The binder, an antibody Fv, covered a patch of helices and loops on a DUF4327 domain-containing protein from Cyanobacterium, where hydrophobic side chains lay beside acidic ones. Nothing here was measured: all structures and binding effects were computational predictions.

Target: MPNKQVIHPMVKLQQKVVSLVNSEIIKPNDSIGKIALLFGDQWSFFKSELVAYGFSMQDPVSDILVVETWDD

Starting design: VH: EVQLQESGPSLVKPSQTLSLTCSVTGDSISINYWSWIRKFPGNKLEYMGYIKGERRKYYHPSLKSRISITRDTSKNQYYLQLNSVTTEDTATYYCASYYGDVWGAGTTVTVSS VL: DIVLTQSPATLSVTPGDSVSLSCRASQSTLQLHHWYQQKSHESPRLLIKYVSERASGIPSRFSGSGSGTDFTLSINSVETEDFGMYFCQQMYLGSFTFGGGTKLEIK

Computed backbone of the complex, before any changes:
């Protein structure tokens, strides 16, 4: 089968968080709730997905960085 | 003060399942991350995995096919199950908080015929 | 997997000496890099988290630094209780690994 380049929405979130930490806009131990404003209208979707994965808004951003794979 | 204590068998035969319990006092396991780490002869450490809540688990890739980490919030305990052990699983097993600020005393498990 | 290489394997010093322990990562760990101490017959103890943040109760003679792939634990004026094993750890992108350790021993 040809390789389909479908990027899971949560992989896009994770990549954005990596970029923000790497550029020092956020710190690894900042709370997930702190990044809400950086995602604007998309936040309600991402928050819902994070909660479904077992994240809390008080969890550190670094917890997003440790996820190996996201379910489709 | 948060305290963790490992319990379980000190001797397991090859091909059997190793089952360990971590008892937590001084904090609720429902909120934080809780991990299992083992130290092999020769002072090599391996992060085996963690559990947070019902949905967030991590397992070391080399162990994914035979490891399970579970919890019982009513007992404030979490568990390690490692199937199909070999002599290479002989180690001291520690439970620890995810961020490594609290560790149990460790329990030595020998896998031998 | 991210491999952490610690050097030296053994470091022999006299109390009062200042020392640096090296941990090199095979790829960037961002800031998810930690240091642990383990003395004989004891459980590991967190010293430094997120590269440079001293854990609660850790004396100021311990400090951490580094970025990218090169990280250092420094101990100013080693005390007799500091002898033992030191491990670095990283926790980036589902890769949770420890370095092989450095043994700090009395000369």
């Amino acid at each position: 089968m040809p390789n389909k380049q479908v990027i899971h929405p949560m992989v896009k979130l994770q990549q954005k968080v990596v970029s923000l930490v790497n550029s020092e806009i956020i710190k690894p131990n900042d709370s997930i709730g702190k990044i809400a404003l950086l995602f604007g209208d998309q936040w309600s979707f991402f928050k819902s997905e994070l909660v479904a994965y077992g994240f809390s808004m008080q969890d550190p951003v670094s917890d997003i960085l440790v996820v190996e794979t996201w379910d489709d | 003060e948060v305290q963790l204590q490992e319990s379980g068998p000190s001797l397991v035969k090859p091909s059997q399942t190793l089952s360990l319990t971590c008892s937590v006092t001084g904090d609720s396991i429902s909120i934080n991350y809780w991990s299992w780490i083992r130290k092999f002869p020769g002072n090599k450490l391996e992060y085996m995995g963690y559990i947070k809540g019902e949905r967030r688990k991590y397992y070391h890739p080399s162990l994914k096919s035979r490891i399970s980490i579970t919890r019982d919030t009513s007992k404030n305990q979490y568990y390690l199950q490692l199937n199909s052990v070999t002599t290479e699983d002989t180690a001291t097993y520690y439970c620890a908080s995810y961020y490594g600020d609290v560790w149990g005393a460790g329990t030595t498990v020998t896998v031998s015929s | 997997d991210i491999v952490l290489t610690q050097s030296p394997a053994t470091l022999s010093v006299t109390p009062g000496d200042s020392v640096s322990l090296s941990c090199r990562a095979s790829q960037s760990t961002l800031q998810l890099h930690h240091w642990y101490q383990q003395k004989s017959h004891e459980s590991p103890r967190l010293l430094i988290k997120y590269v440079s943040e001293r854990a609660s109760g850790i004396p100021s003679r311990f400090s951490g630094s580094g970025s990218g792939t090169d990280f250092t634990l420094s101990i100013n004026s080693v005390e007799t209780e500091d002898f033992g094993m030191y491990f670095c750890q990283q926790m980036y992108l589902g890769s949770f690994t420890f370095g092989g350790g450095t043994k700090l021993e009395i000369k």

Numbering is sequential along each chain. Binder residues are marked HC (heavy chain) or LC (light chain), and unmarked residues belong to the target. Each step was compared with the parent, the best design up to then.

## Step 1

HC Y33V/G53S was combined with LC L30I. HC Y33 had packed against and hydrogen-bonded to D63, HC G53 had no steady contact, and LC L30 lay against N22. From what the model said, the set likely had little effect on binding, and the parent stayed. HC V33 lost D63, HC S53 grazed Y53, and LC I30 moved onto V21 and L65. A new salt bridge from HC R56 to D63 may have offset the lost bond.

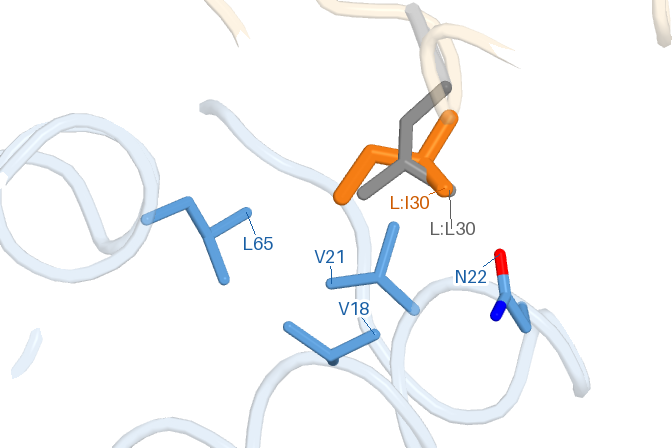
LC L30I, with the old side chain in gray, the new one in orange, and target V18, V21, N22 and L65 in blue. Dashes in these pictures mark polar contacts in a single prediction; the description keeps to bonds found in a majority of the models.

## Step 2

HC K52S/Y99W came with LC G94D. HC K52 had formed a salt bridge with D59, HC Y99 had touched P60 and hydrogen-bonded to D63, and LC G94 had a backbone hydrogen bond with V66. Engineered into the parent, these replacements loosened predicted binding. No reliable complex emerged. Removing a positive charge and adding a negative one plausibly suited this acidic surface poorly.

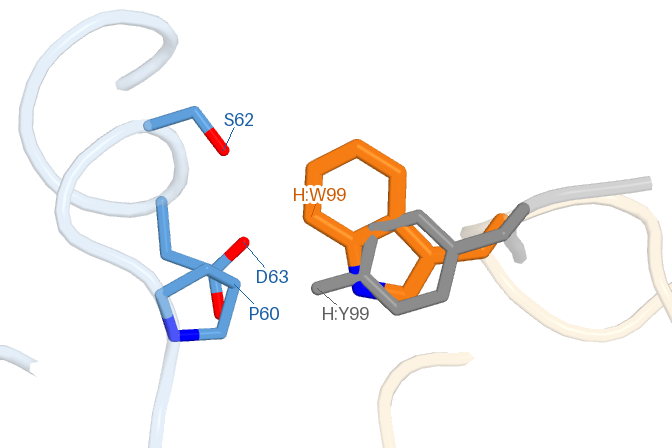
HC Y99W near target P60, S62 and D63.

## Step 3

HC K52N joined LC Q31Y/L93N. HC K52 had paired with D59, LC Q31 had rested on P28, and LC L93 had bonded to L65 backbone to backbone. Once these were introduced, the modelled interaction weakened. The binder could not be placed with confidence. Asparagine cannot form the lysine's salt bridge, though either LC replacement may also have mattered.

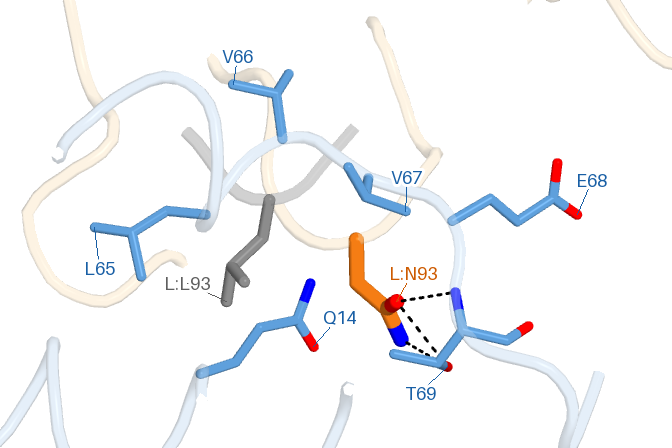
LC L93N near target Q14 and L65 through T69.

## Step 4

HC Y50L accompanied LC L30T/Y92L/L93V. HC Y50 had grazed V66, LC L30 had touched N22, and LC Y92 and LC L93 had met L65 through packing and a backbone bond, respectively. According to the model, the set likely diminished binding. Its placement was uncertain, but shrinking four side chains may have left the hydrophobic patch poorly covered.

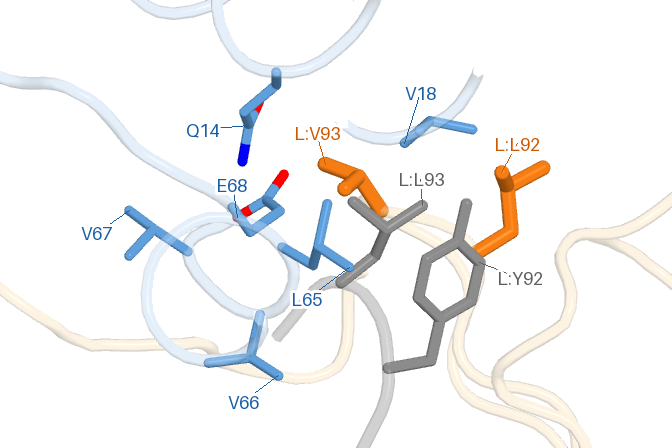
LC Y92L/L93V near target Q14, V18, L65 and V66.

## Step 5

HC G53S/R56L was paired with LC L30I/Q31N. HC G53 had lacked steady contacts, HC R56 had lain across Y53, G54 and F55, LC L30 had touched N22, and LC Q31 had touched P28. Built into the parent, the set tightened predicted binding and was carried forward.

HC S53 hydrogen-bonded to the Y53 backbone, HC L56 packed on F55 and V67, and LC I30 met V21, while LC N31 made no steady contact. HC R55 traded its bond to the A52 backbone for bonds to Y53 and the D71 backbone. The backbone bonds of LC L93 and LC G94 dropped out. Better matching of nonpolar surfaces may have helped, but no replacement was isolated.

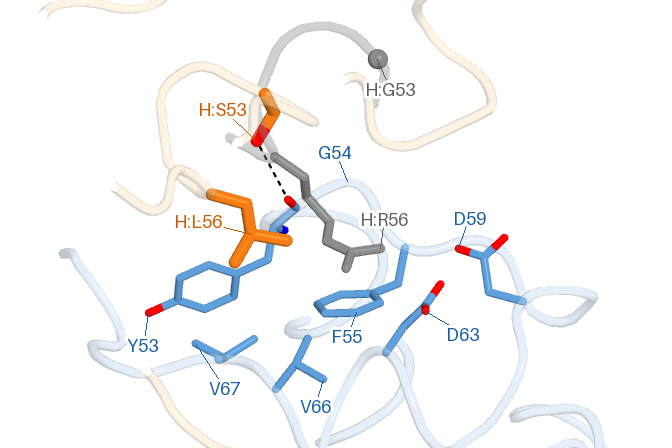
HC G53S/R56L near target Y53, G54, F55 and V67.

## Step 6

HC R55Y replaced an arginine in CDR-H2 that had packed on Y53 and hydrogen-bonded to both Y53 and the D71 backbone. With it in place, the computed interaction weakened. The model settled on no dependable arrangement. Tyrosine probably could not reproduce arginine's reach and multiple hydrogen-bond donors.

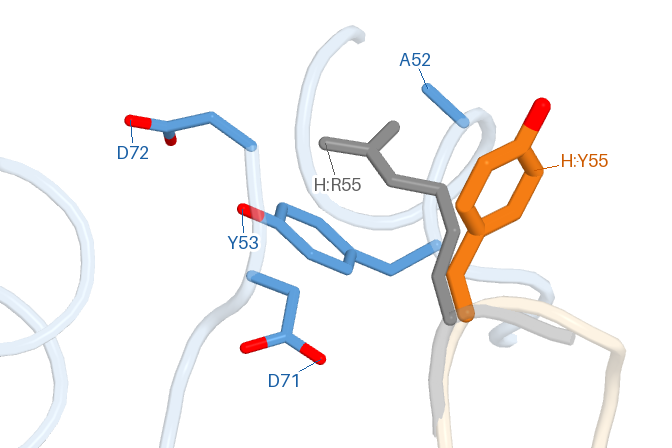
HC R55Y near target A52, Y53, D71 and D72.

## Step 7

LC Y50L removed a CDR-L2 ring that had covered P28, N29 and S62 and hydrogen-bonded to S62. The model indicated that this likely reduced binding. The docking became uncertain, perhaps because leucine offers neither a flat face for the proline nor a hydroxyl for the serine.

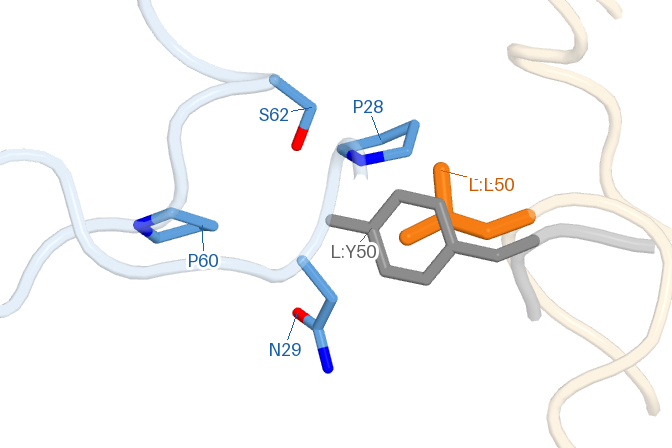
LC Y50L near target P28, N29, P60 and S62.

## Step 8

HC S53R changed the serine that had bonded to the Y53 backbone. Engineered into the parent, it loosened modelled binding. No trustworthy structure resulted. Since glycine and serine had both fitted, arginine was probably too large to sit so near the target's main chain.

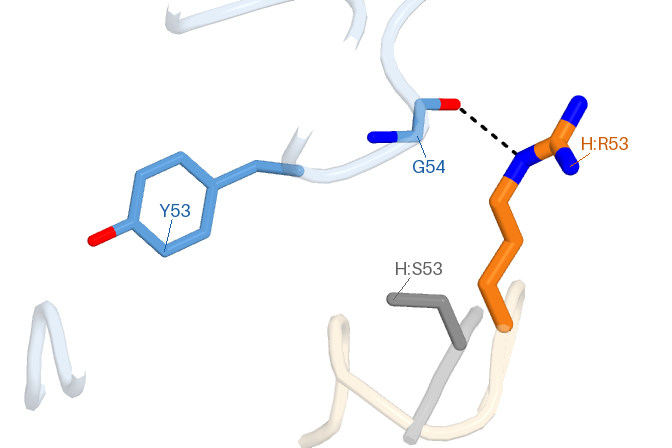
HC S53R near target Y53 and G54.

## Step 9

HC Y33V/Y98N came with LC Y92F. HC Y33 had packed on D63 and HC Y98 on V66, while LC Y92 had only brushed V18. Once these were introduced, the predicted interaction strengthened greatly, and this design became the parent.

HC V33 barely reached D63, HC N98 had no steady contact, and LC F92 packed on V18. HC K52 gained a salt bridge to D63, HC Y99 shifted from P60 to V66, and HC Y58 met E68. Removing two bulky rings may have let their neighbours settle closer, although HC Y33V had brought no net gain with its partners in step 1.

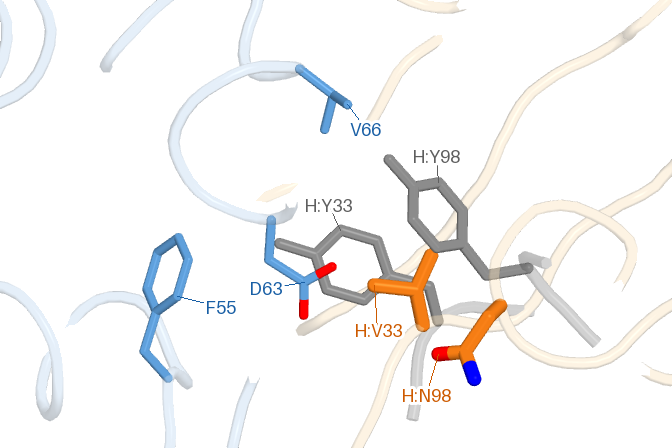
HC Y33V/Y98N near target F55, D63 and V66.

## Step 10

LC L32I altered a CDR-L1 leucine that had packed on P28, S62 and L65. From what the model said, it likely enhanced binding, and it was kept. Isoleucine touched the same residues, and LC F92 now also reached L65. Branching nearer the backbone may have improved the local fit, though the contacts explain little.

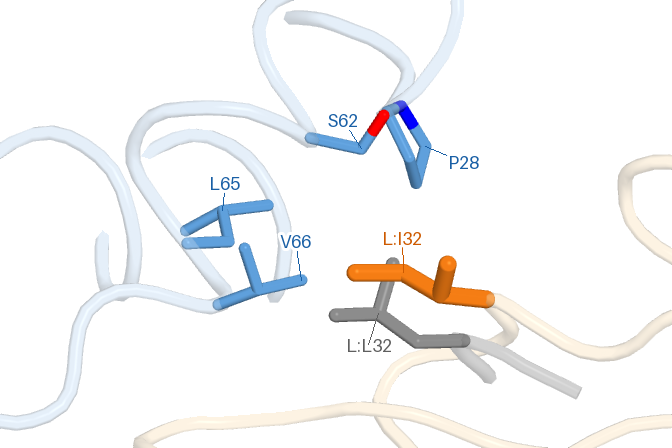
LC L32I near target P28, S62, L65 and V66.

## Step 11

HC R55L joined LC F92L/L93Y. HC R55 had bonded to Y53 and D71, LC F92 had covered V18 and L65, and LC L93 had touched Q14 and bonded to the L65 backbone. Placed in the parent, the set loosened predicted binding. HC L55 kept only its packing on Y53, and LC L92 barely reached L65. LC Y93 added V18, apparently too little to repay the lost hydrogen bonds and aromatic packing.

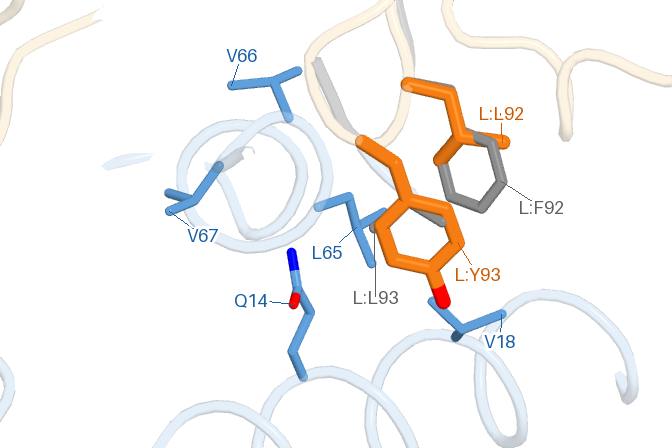
LC F92L/L93Y near target Q14, V18, L65 and V66.

## Step 12

HC Y50R/Y99F was combined with LC N31D/Y50R. HC Y50 had grazed V66 and V67, and HC Y99 had bonded to D63 and packed on V66. LC N31 had brushed P28, and LC Y50 had held P28, N29 and S62. After these went in, the modelled interaction weakened sharply. No convincing complex formed. Losing the tyrosine bonds to D63 and S62, while putting charges beside nonpolar residues, could account for this.

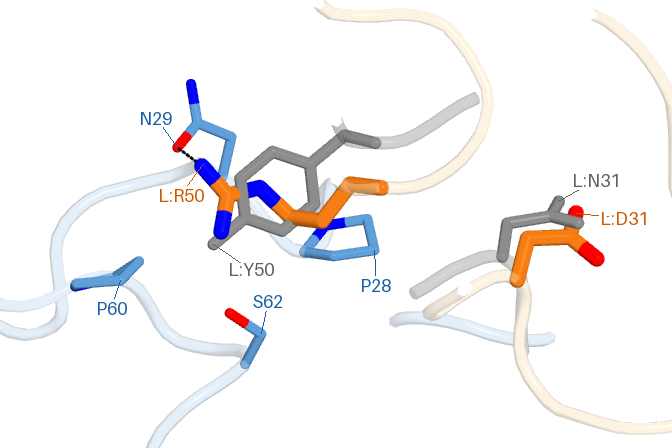
LC N31D/Y50R near target P28, N29, P60 and S62.

## Step 13

HC V33I/Y58S accompanied LC I32L. HC V33 had barely met D63, HC Y58 had packed on E68, and LC I32 had touched P28, S62 and L65. By the model's account, binding likely fell steeply. HC I33 packed on D63, HC S58 hardly reached E68, LC L32 missed S62, and LC F92 lost L65. Reversing step 10 probably contributed, as may the loss of the ring over E68.

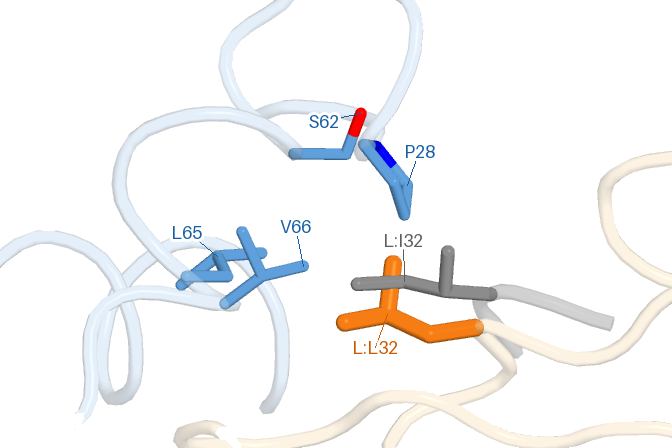
LC I32L near target P28, S62, L65 and V66.

## Step 14

LC T29I/I30L/M91A changed two loops. LC T29 had made no steady contact, LC I30 had packed on V18, V21 and L65, and LC M91 on V66. Engineered into the parent, the set greatly loosened computed binding. LC I29 stayed clear of the target, LC L30 exchanged L65 for N22, and LC A91 barely reached V66. LC F92 also lost V18 and L65, suggesting that these hydrophobic side chains supported one another.

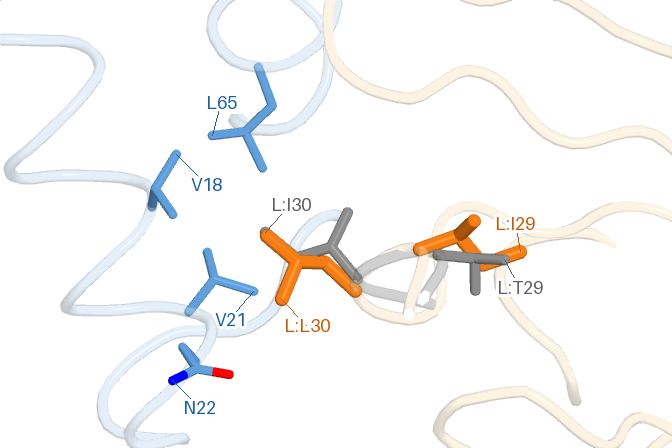
LC T29I/I30L near target V18, V21, N22 and L65.

## Step 15

HC L56F enlarged a side chain that had nestled against Y53, F55 and V67. Once it was introduced, the predicted interaction weakened. Phenylalanine kept those contacts and added W70, but HC R55 lost its bonds to Y53 and D71, and HC Y58 left E68. The ring seemed to gain its extra contact by displacing useful neighbours.

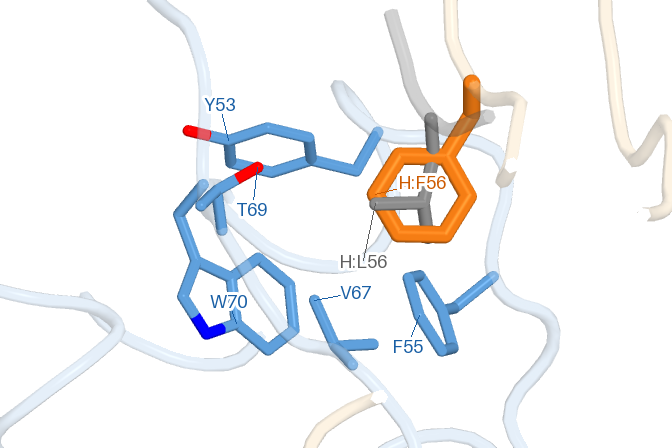
HC L56F near target Y53, F55, V67 and W70.

## Step 16

HC K52L/R55F/Y99M came with LC I32L. HC K52 had touched F55 and bridged D59 and D63, HC R55 had bonded to Y53 and D71, and HC Y99 had engaged D63 and V66. LC I32 had touched P28, S62 and L65. The model suggested that the set likely diminished binding severely.

HC L52 packed on G54 and F55, HC F55 grazed A52 and Y53, HC M99 kept only V66, and LC L32 lost S62. The salt bridge from HC K64 to E68 vanished too. Nonpolar packing apparently could not replace so many polar partners.

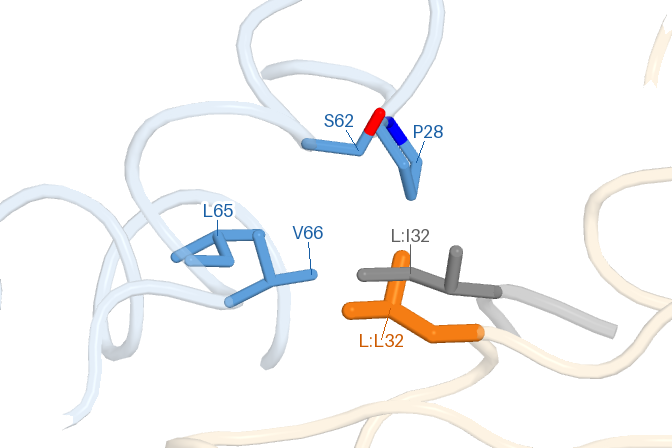
LC I32L near target P28, S62, L65 and V66.

## The best design

The design from step 10 was best overall, with a confidently modelled interface and far better predicted binding than the start. It carried HC Y33V/G53S/R56L/Y98N and LC L30I/Q31N/L32I/Y92F.

Final design: VH: EVQLQESGPSLVKPSQTLSLTCSVTGDSISINVWSWIRKFPGNKLEYMGYIKSERLKYYHPSLKSRISITRDTSKNQYYLQLNSVTTEDTATYYCASNYGDVWGAGTTVTVSS VL: DIVLTQSPATLSVTPGDSVSLSCRASQSTINIHHWYQQKSHESPRLLIKYVSERASGIPSRFSGSGSGTDFTLSINSVETEDFGMYFCQQMFLGSFTFGGGTKLEIK

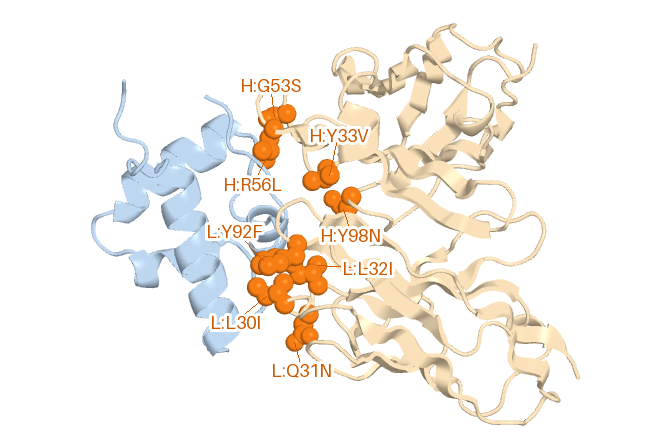
The whole final complex, with the target in pale blue, the binder in pale orange, and side chains that differ from the start as orange spheres.

## What the target wants

On the acidic side, the predictions favored positive charges and hydrogen-bond donors: HC K52 for D59 and D63, HC Y99 for D63, HC K64 for E68, and HC R55 for Y53 and the D71 backbone. Nearby, they preferred a small serine at HC 53, leucine at HC 56 against F55 and V67, and HC Y58 over E68.

On the hydrophobic patch of V18, V21, P28, L65 and V66, they favored isoleucine at LC 30 and LC 32, with LC M91, LC F92 and LC F96. LC L93 and LC G94 supplied backbone bonds, and LC Y50 offered both a ring and a hydroxyl to the P28 and S62 site.

The predictions argued against removing the charge at HC 52 or HC 55, adding bulk at HC 53 or HC 56, replacing LC Y50, or shrinking the LC hydrophobic cluster. The evidence was most direct for HC 53, HC 55, HC 56, LC 32 and LC 50, each of which was changed alone.